# Mutating a nanobody against a DNA starvation/stationary phase protection protein

Target, the DNA starvation/stationary phase protection protein of a Planctomycetota bacterium: MRQQPLDQDLAALLADYQVLYMKLRGYHWTVTGPLFFGLHAKFEELYDEAAEKVDALAERLAARGARPPVTLREQLALARLKEDAGQPSANDMVRNVATDLETLNVSLRALEQAATRAGDAATQNLVQGYADGQEKTIWMLRAFLHG

Starting nanobody, numbered sequentially along the chain: DVQLVESGGGLVQAGGSLRLSCAASGFTISKYNMYWGRQAPGKGREWVSGIYSKHGKIAYASSVKGRFTISRDNAKNTLYLQMNNLKPEDTALYYCVKVRKGALSRSYDDRSYGYWGQGTQVTVSS

Co-folded model of the target and the binder:
């Protein structure tokens, strides 16, 4: 299987979303306090979105003729996001998610540019859509923290 | 056009029970997170109990847990609040809320959080 720089970036991005997915599921399970009702629902919404992105990125890799990372060990080695083994407060959970999405948006914009240079419109469109949607989500999470 | 109509309020002695109803029209209640809130005289609005559209999971404020039961009847498109062992502190205007998809707010009385009914009065005498 031929390895391409774009495929390496897609695989790392997939791995990042897998780490985010599990972090959000953990937050969904463990969040407590007076804001539970809203945050429990929001963390679930966000991990559903992350799971869809993992699937879409895996399928994009396959469509490019590349094999996606399929083991947790492989994905943890590729991911640039870090797992959260702590017990953050509800506010810290929201802050951590917003920070992770900001980190991902930097990666998504870089990958968008690389896809453009490679003439890969399908990858360009995919990651541009993710970045745009995540800008709105980041704005909402930051507004929640300041309100 | 979304409409939420609360009913079942009234005057009740402490220790008594009431069942509130919220008849919904213009949308399918099972597709939205729904909750009951209340507002006591001279006080801010308080979140009481909610039901998630996905999985039907239920949550209660600590002040009512064990005494109140939220439920819904999807065939009648109606949300309910069974209130048992009522206390004078439960006196309030009770209203139901359809939560806007994707909404997130630190305050459950934020109008951007959802669509609100006009409410039904519950008065608990000592």
């Amino acid at each position: 299987m031929r390895q391409q720089p774009l495929d390496q970036d897609l695989a790392a991005l997939l791995a990042d979303y897998q780490v985010l997915y599990m972090k959000l599921r953990g937050y969904h399970w463990t969040v407590t306090g007076p804001l539970f009702f809203g945050l429990h629902a929001k963390f679930e919404e966000l991990y559903d979105e992350a799971a869809e992105k993992v699937d879409a990125l895996a399928e994009r890799l396959a469509a490019r003729g590349a094999r996606p990372p399929v083991t947790l060990r492989e994905q943890l080695a590729l991911a640039r996001l870090k797992e959260d083994a702590g017990q953050p407060s509800a506010n810290d959970m929201v802050r951590n998610v917003a920070t992770d999405l900001e980190t991902l948006n930097v990666s998504l914009r870089a990958l968008e540019q690389a896809a453009t240079r490679a003439g890969d419109a399908a990858t360009q469109n995919l990651v541009q859509g993710y970045a745009d949607g995540q800008e709105k989500t980041i704005w909402m999470l930051r507004a929640f923290l300041h309100g | 056009d979304v409409q939420l109509v609360e009913s079942g309020g009234g005057l009740v002695q402490a220790g008594g029970s009431l069942r509130l109803s919220c008849a919904a029209s213009g949308f399918t209640i099972s597709k939205y997170n729904m909750y009951w809130g209340r507002q006591a005289p001279g006080k801010g609005r308080e979140w009481v109990s909610g039901i998630y559209s996905k999985h039907g999971k239920i949550a209660y404020a600590s002040s009512v847990k064990g005494r109140f039961t939220i439920s819904r009847d999807n065939a009648k498109n109606t949300l309910y609040l069974q209130m048992n062992n009522l206390k004078p502190e439960d006196t309030a205007l009770y209203y139901c809320v359809k939560v806007r998809k994707g909404a997130l707010s630190r305050s459950y009385d934020d109008r951007s959080y959802g669509y609100w009914g006009q409410g039904t009065q519950v008065t608990v005498s000592s």

All structures and outcomes here come from computation, and none reflects a measured affinity.

## CDR1 and CDR2 near target F37

The first mutant is I51N/Y52F, in CDR2. The binder's I51 only grazes target F37, while Y52 packs against target F36, F37, H40 and A41 and hydrogen-bonds to the F37 backbone. The mutant is predicted to bind better and becomes the baseline, the design from which subsequent mutants are made and against which they are judged.

N51 remains peripheral. F52 gives up the hydrogen bond and F36 but keeps the other packing, while binder W47 picks up F36 and R106 reaches target L35. The ring may matter more than its hydroxyl on this aromatic surface, although the two mutations cannot be separated.

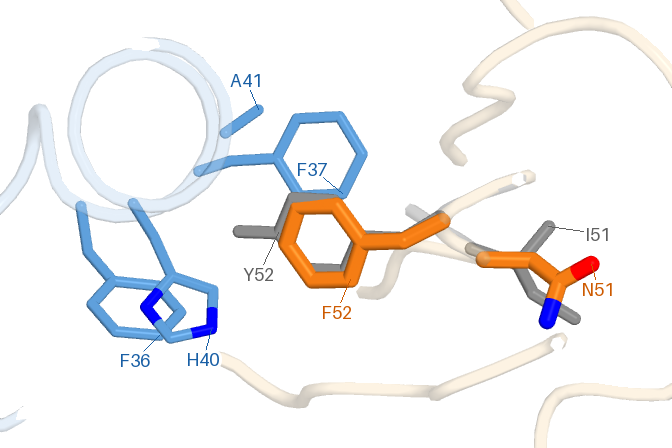
Y52F and I51N beside target F36, F37, H40 and A41, with old side chains gray, new ones orange and target residues blue. Dashes in these pictures mark polar contacts in a single prediction; a bond that most other predictions lack is treated as absent in the text.

Y35L/G50S changes a CDR1 tyrosine that packs on target F37 and a CDR2 glycine that just brushes it. The calculation strongly disfavors the pair and finds no reliable binding arrangement. Leucine may be a poor substitute for a flat ring, or serine may crowd a space that suits glycine.

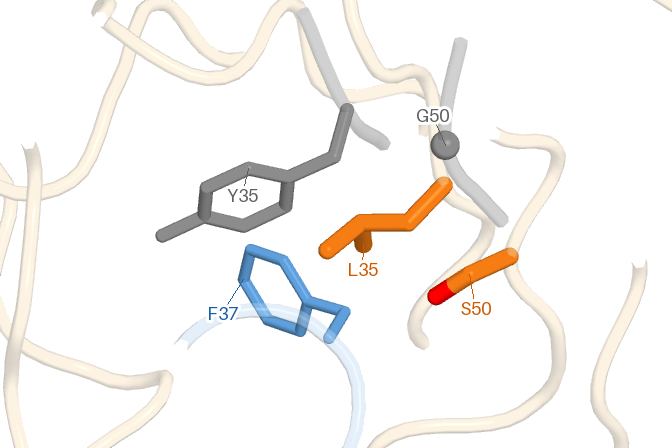
Y35L and G50S next to target F37.

F52V/K57T/G102D/S105V spans CDR2 and CDR3. Binder F52 rests on target F37, H40 and A41, and the G102 backbone hydrogen-bonds to target K42. K57 lightly touches target H28 and H40, as S105 does L35 and F144. The modelled interaction gets much weaker, with no dependable pose. Valine probably covers too little of the surface under F52, but any of the four mutations could contribute.

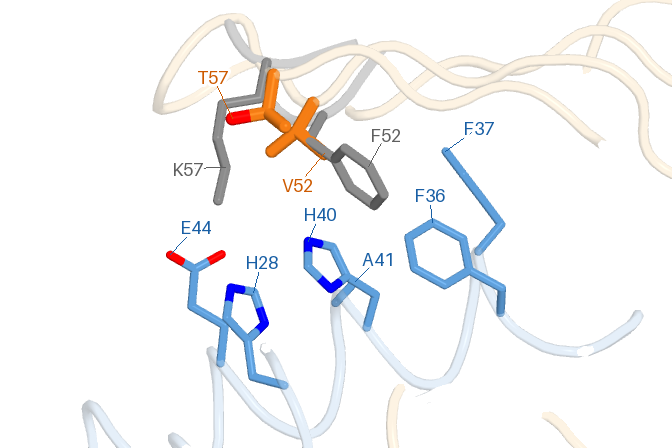
F52V and K57T, overlaid on the baseline pose, with target H28, F36, F37, H40, A41 and E44.

## CDR3 near target L35 and F144

In L104E/S105W, the replaced leucine lies against target G38, L39, K42, M140 and F144, whereas the serine has only glancing contacts with L35 and F144. This mutant is predicted to bind far worse, and its placement is uncertain. Although glutamate could in principle pair with K42, it brings a charge to a largely nonpolar patch. Tryptophan also adds considerable bulk next door.

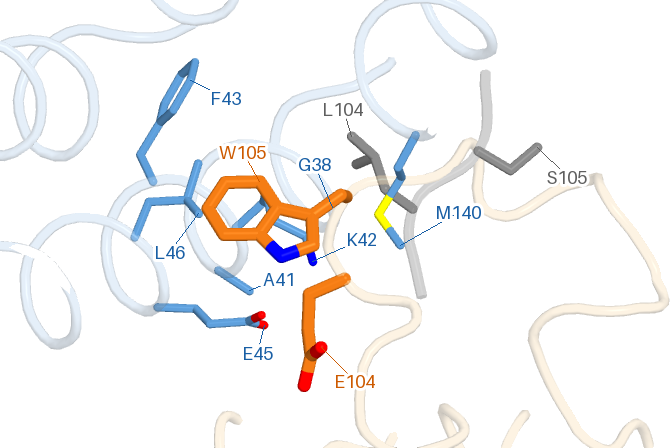
L104E and S105W, superimposed on the baseline pose, near target G38, K42, E45 and M140.

S105Y/Y113S alters two binder residues at the rim: S105, beside target L35 and F144, and Y113, which skims target F37 and G38. The pair is predicted to destabilize the complex severely, leaving no trustworthy pose. Such faint original contacts do not explain the loss, so an effect on the shape of CDR3 is possible.

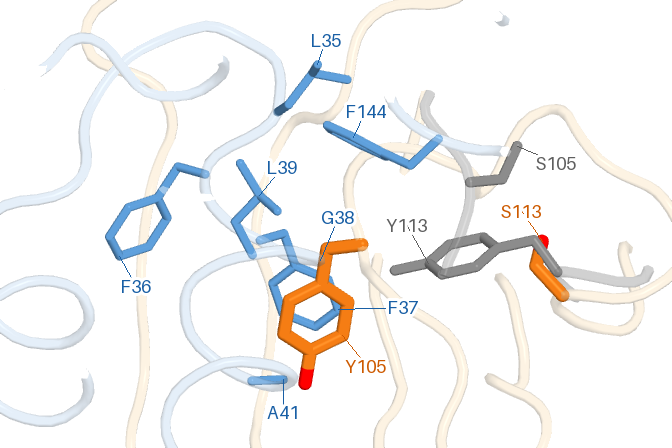
S105Y and Y113S, placed on the baseline pose, with target L35, F37, G38 and F144.

Next comes M34H/S105P, which combines the same serine position with a CDR1 methionine in marginal contact with target F37. Predicted binding is worse. Both new residues stay marginal, and the binder gains an H55 hydrogen bond to target E44 and Y108 packing on target L35. However, R106 loses its L35 contact and its hydrogen bond to the F144 backbone. Proline restricts the backbone and may displace this neighboring arginine, though H34 could also be responsible.

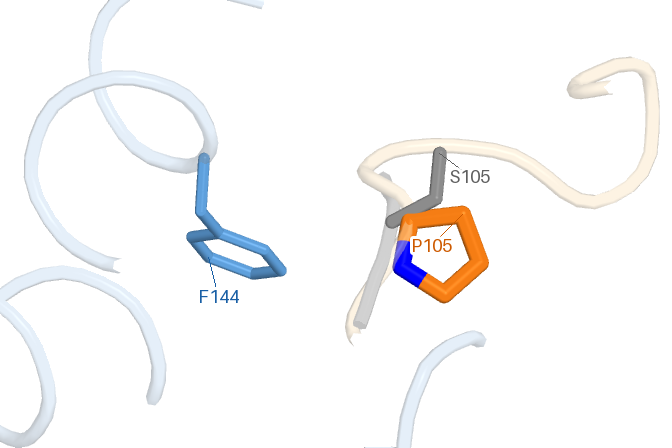
S105P alongside target F144.

## The aromatic surface around target F36 and F37

F52V/Y113M removes the binder ring that covers target F37, H40 and A41, together with the tyrosine at the edge of F37 and G38. The modelled interaction is far weaker, and no convincing pose emerges. This second mutant containing V52 again suggests that a short, branched side chain cannot replace the ring, although valine is not tested alone.

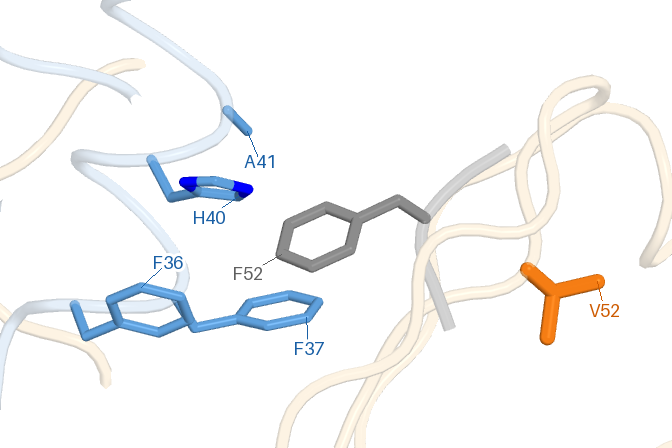
F52V, laid over the baseline pose, with target F36, F37, H40 and A41.

F52R/Y113F changes the same two residues, one packed on target F37, H40 and A41 and the other hardly engaged. It is heavily disfavored by the calculation. R52 keeps the packing partners and adds a salt bridge to target E44, while F113 grazes only G38. Meanwhile, binder R106 loses target L35, and Y108 loses a hydrogen bond to the target's P34 backbone. A flexible, charged side chain may fit less well than a ring, and a new salt bridge does not guarantee a net gain.

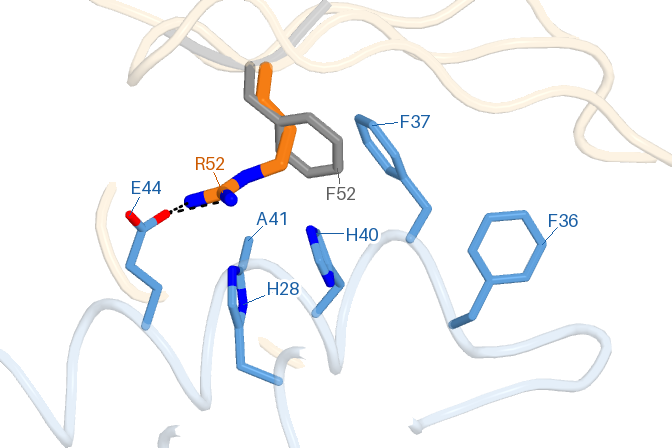
F52R among target H28, F36, F37, H40, A41 and E44.

Of the residues changed in Y35F/S53A/D109S/R111E, only Y35 has a steady target contact, packing on F37. The set is predicted to stabilize the complex, and all four mutations enter the baseline.

F35 still packs on F37, and the other three residues still make no steady contact. Binder Y108 gains packing on target L35 and hydrogen bonds to the L35 and G38 backbones, while L104 loses target L39. Removing a hydroxyl may suit the nonpolar F37 surface, or the CDR3 mutations may help Y108 settle. No single mutation can take the credit.

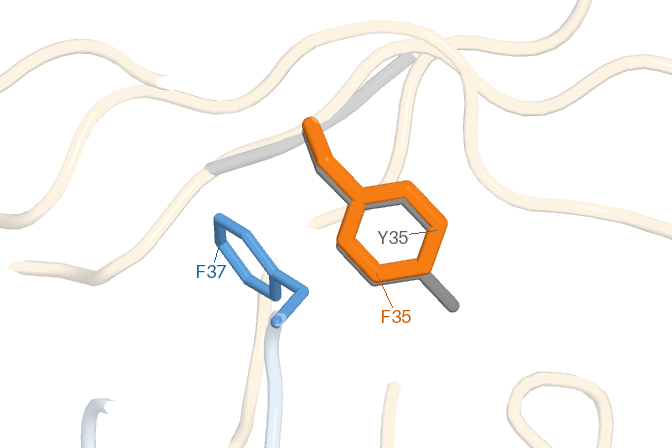
Y35F against target F37.

N33D/F35Y/F52Y/Y108F touches all three CDRs. Binder N33, F35 and F52 pack on target F37, with F52 also covering H40 and A41. Y108 packs on target L35 and hydrogen-bonds to the backbones of P34, L35, F37 and G38. The mutant is predicted to bind much worse.

Both restored tyrosines hydrogen-bond to the F37 backbone, and binder H55 and Y113 gain contacts with target E44 and F37, respectively. But D33 withdraws from F37, and F108 packs there without any of the tyrosine's hydrogen bonds. Losing that backbone anchor plausibly outweighs the gains.

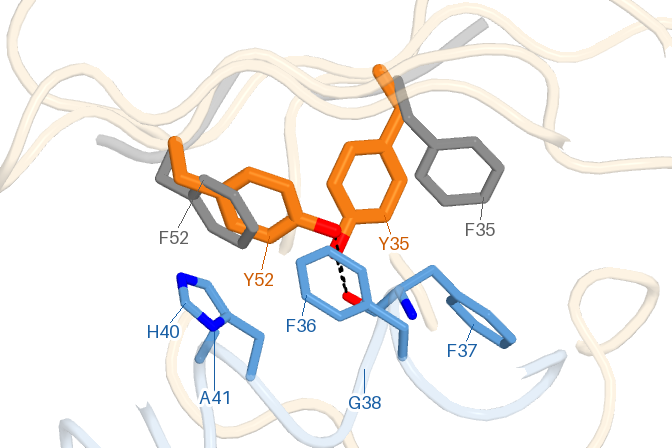
F52Y and F35Y with target F36, F37, G38, H40 and A41.

I29F/I58T changes one residue in CDR1 and one in CDR2, neither in steady contact with the target. The modelled interaction gets stronger, so both are carried forward in the baseline. The new side chains also lack steady contacts, but the packing shifts: binder F52 reaches target F36, and V99 and Y108 meet F37, while N33 leaves F37 and W47 leaves F36. The effect is probably indirect, through the positioning of the loops.

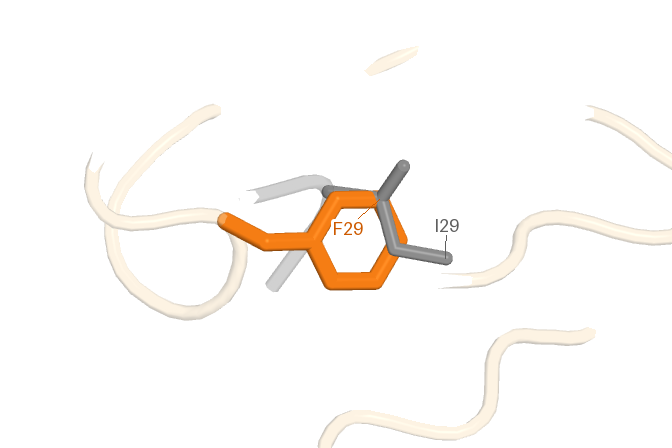
I29F, with no target residue close enough to be drawn.

M34I/F35Y/N51I/F52Y restores three starting residues and changes M34. Binder M34 and N51 merely brush target F37, F35 packs on it, and F52 spans F36, F37, H40 and A41. The calculation disfavors this combination by a wide margin. Y52 regains its hydrogen bond to the F37 backbone but loses F36, and N33 replaces V99 against F37. These modest shifts do not account for so large a drop, though the result is consistent with a preference for phenylalanine at 35 and 52.

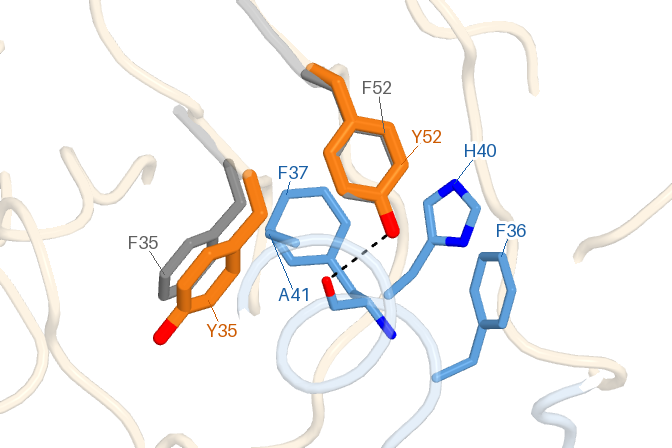
F52Y and F35Y near target F36, F37, H40 and A41.

## Loop contacts around target K42, E44 and F144

L104F/Y108N acts on CDR3. Binder L104 packs against target K42, M140 and F144, while Y108 lies on L35 and F37 and hydrogen-bonds to the P34, L35 and G38 backbones. The mutations are predicted to destabilize the complex greatly. F104 trades M140 for L39 and L141, N108 retains only the P34 hydrogen bond, and binder G102 loses its bond to K42. Asparagine seems too short to do the tyrosine's work, and the larger residue at 104 may shift the loop.

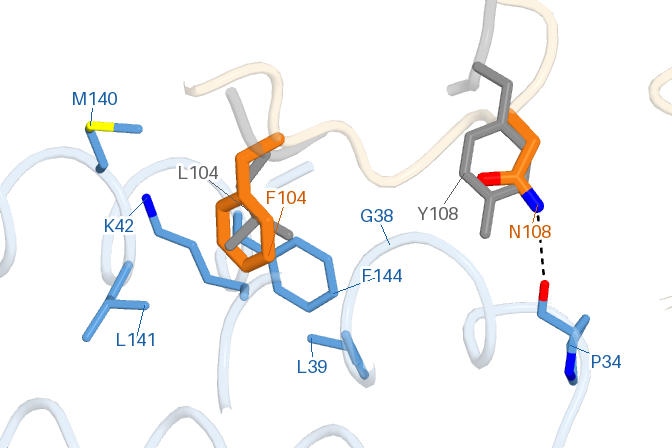
L104F and Y108N with target P34, G38, L39, K42, M140, L141 and F144.

H55L/G102E replaces a CDR2 histidine that lightly contacts target E44 and the glycine whose backbone bonds to target K42. Predicted binding is far worse, with no well-defined pose. Glutamate might seem a natural partner for K42, but the existing contact uses the backbone and may depend on glycine's flexibility. Leucine also offers no polar partner for E44.

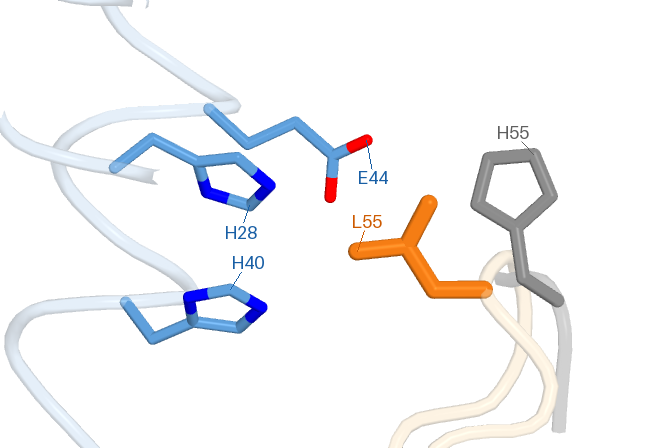
H55L, overlaid on the baseline pose, near target H28, H40 and E44.

N51T/F52T/G102S/L104I changes binder N51, at the fringe of target F37, and F52, which covers F36, F37, H40 and A41. It also changes G102, bonded to K42, and L104, packed on K42, M140 and F144. The modelled interaction weakens sharply, and the pose is unreliable. Losing the ring at 52 is a plausible cause, though even the conservative CDR3 substitutions could disturb a close fit.

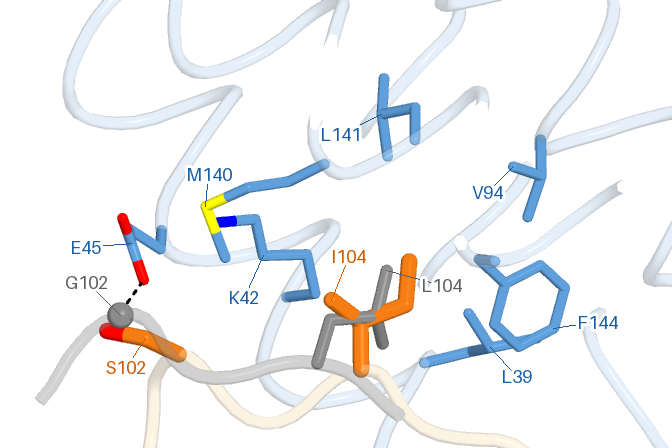
L104I and G102S with target L39, K42, E45, M140, L141 and F144.

In F35L/K54R, the binder's original phenylalanine packs on target F37, and its lysine packs on target E44 and forms salt bridges with E44 and D48. The pair is strongly disfavored by the calculation. The new leucine still meets F37, but binder V99 no longer does, and R54 keeps only the D48 bridge. A new hydrogen bond from binder W47 to the target's P34 backbone evidently does not compensate. Shape appears to matter here beyond hydrophobicity or charge alone.

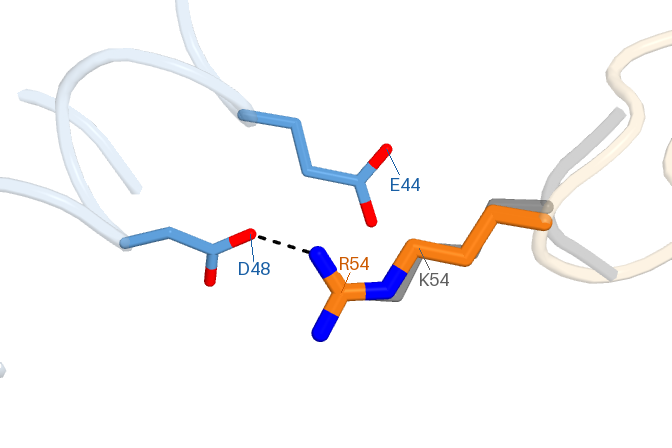
K54R facing target E44 and D48.

N51I/L104F/R106G/Y108F involves binder N51, barely in reach of target F37, and three well-engaged CDR3 residues. L104 packs on target K42, M140 and F144, and Y108 grips P34, L35, F37 and G38. R106 packs on F144 and G147 and hydrogen-bonds to N91 and the F144 backbone. The mutant is predicted to bind far worse and has no credible pose. Removing both the arginine side chain and the tyrosine hydroxyl probably strips CDR3 of much of its polar anchoring.

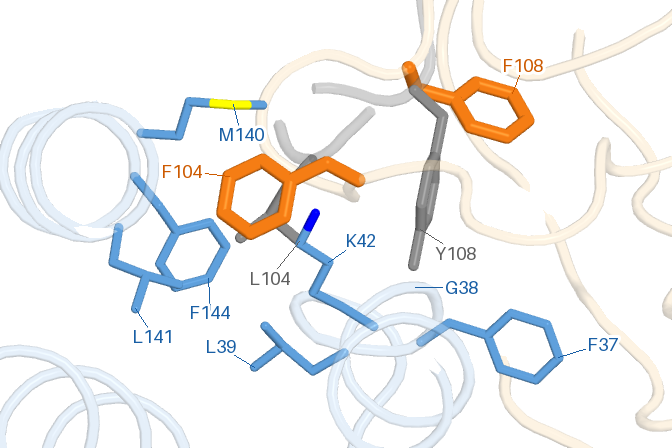
L104F and Y108F beside target F37, G38, L39, K42, M140, L141 and F144.

G50R/K54G changes the CDR2 glycine that grazes target F37 and the lysine paired with target E44 and D48. A large destabilization of the complex is predicted, and the binder cannot be placed with confidence. G54 cannot form salt bridges, and arginine may be too bulky at 50, so moving the positive charge probably has a cost at both sites.

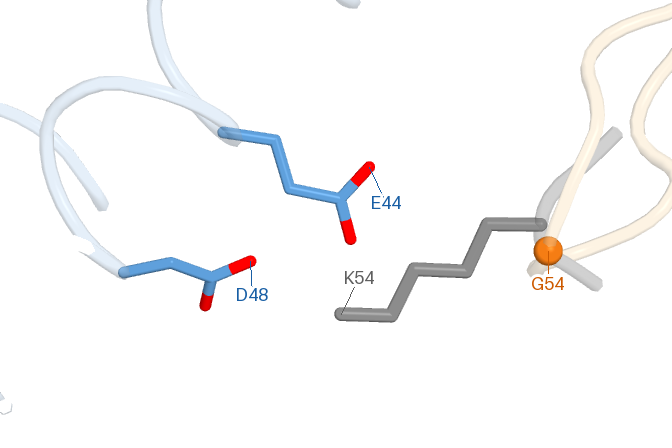
K54G, superimposed on the baseline pose, with target E44 and D48.

## The interface as a whole

The best design carries I29F/Y35F/I51N/Y52F/S53A/I58T/D109S/R111E. It is predicted to bind far better than the starting nanobody, and its modelled interface is confident.

Its sequence is: DVQLVESGGGLVQAGGSLRLSCAASGFTFSKYNMFWGRQAPGKGREWVSGNFAKHGKTAYASSVKGRFTISRDNAKNTLYLQMNNLKPEDTALYYCVKVRKGALSRSYSDESYGYWGQGTQVTVSS

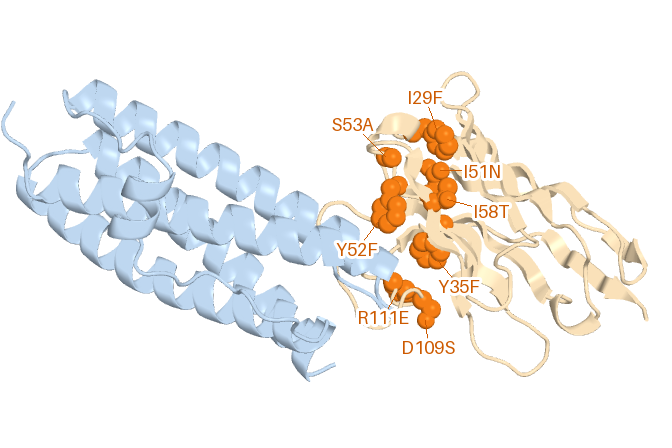
The whole final complex, with the target pale blue, the binder pale orange and side chains that differ from the start as orange spheres.

The predictions favor a nonpolar, largely aromatic surface around target F36 and F37, supplied by binder F35, W47, F52, A59 and V99. Phenylalanine is the preferred residue at 35 and 52. Beside this cluster, the favored design keeps K54 to pair with target E44 and D48.

In CDR3, the predictions favor G102 for its backbone bond to target K42, and L104 for packing on K42, M140 and F144. They also favor the long, polar R106 to reach N91 and F144, and Y108, with both ring and hydroxyl, against the target's P34–G38 stretch.

Mutants with a nonaromatic residue at 35 or 52, a side chain at either glycine 50 or 102, or a replacement for K54, L104, S105, R106, Y108 or Y113 are all disfavored by the calculation. Because every mutation is tested alongside others, these preferences remain inferences. They point toward preserving the polar anchors and refining the packing around F37, including through residues that make no steady contact with the target.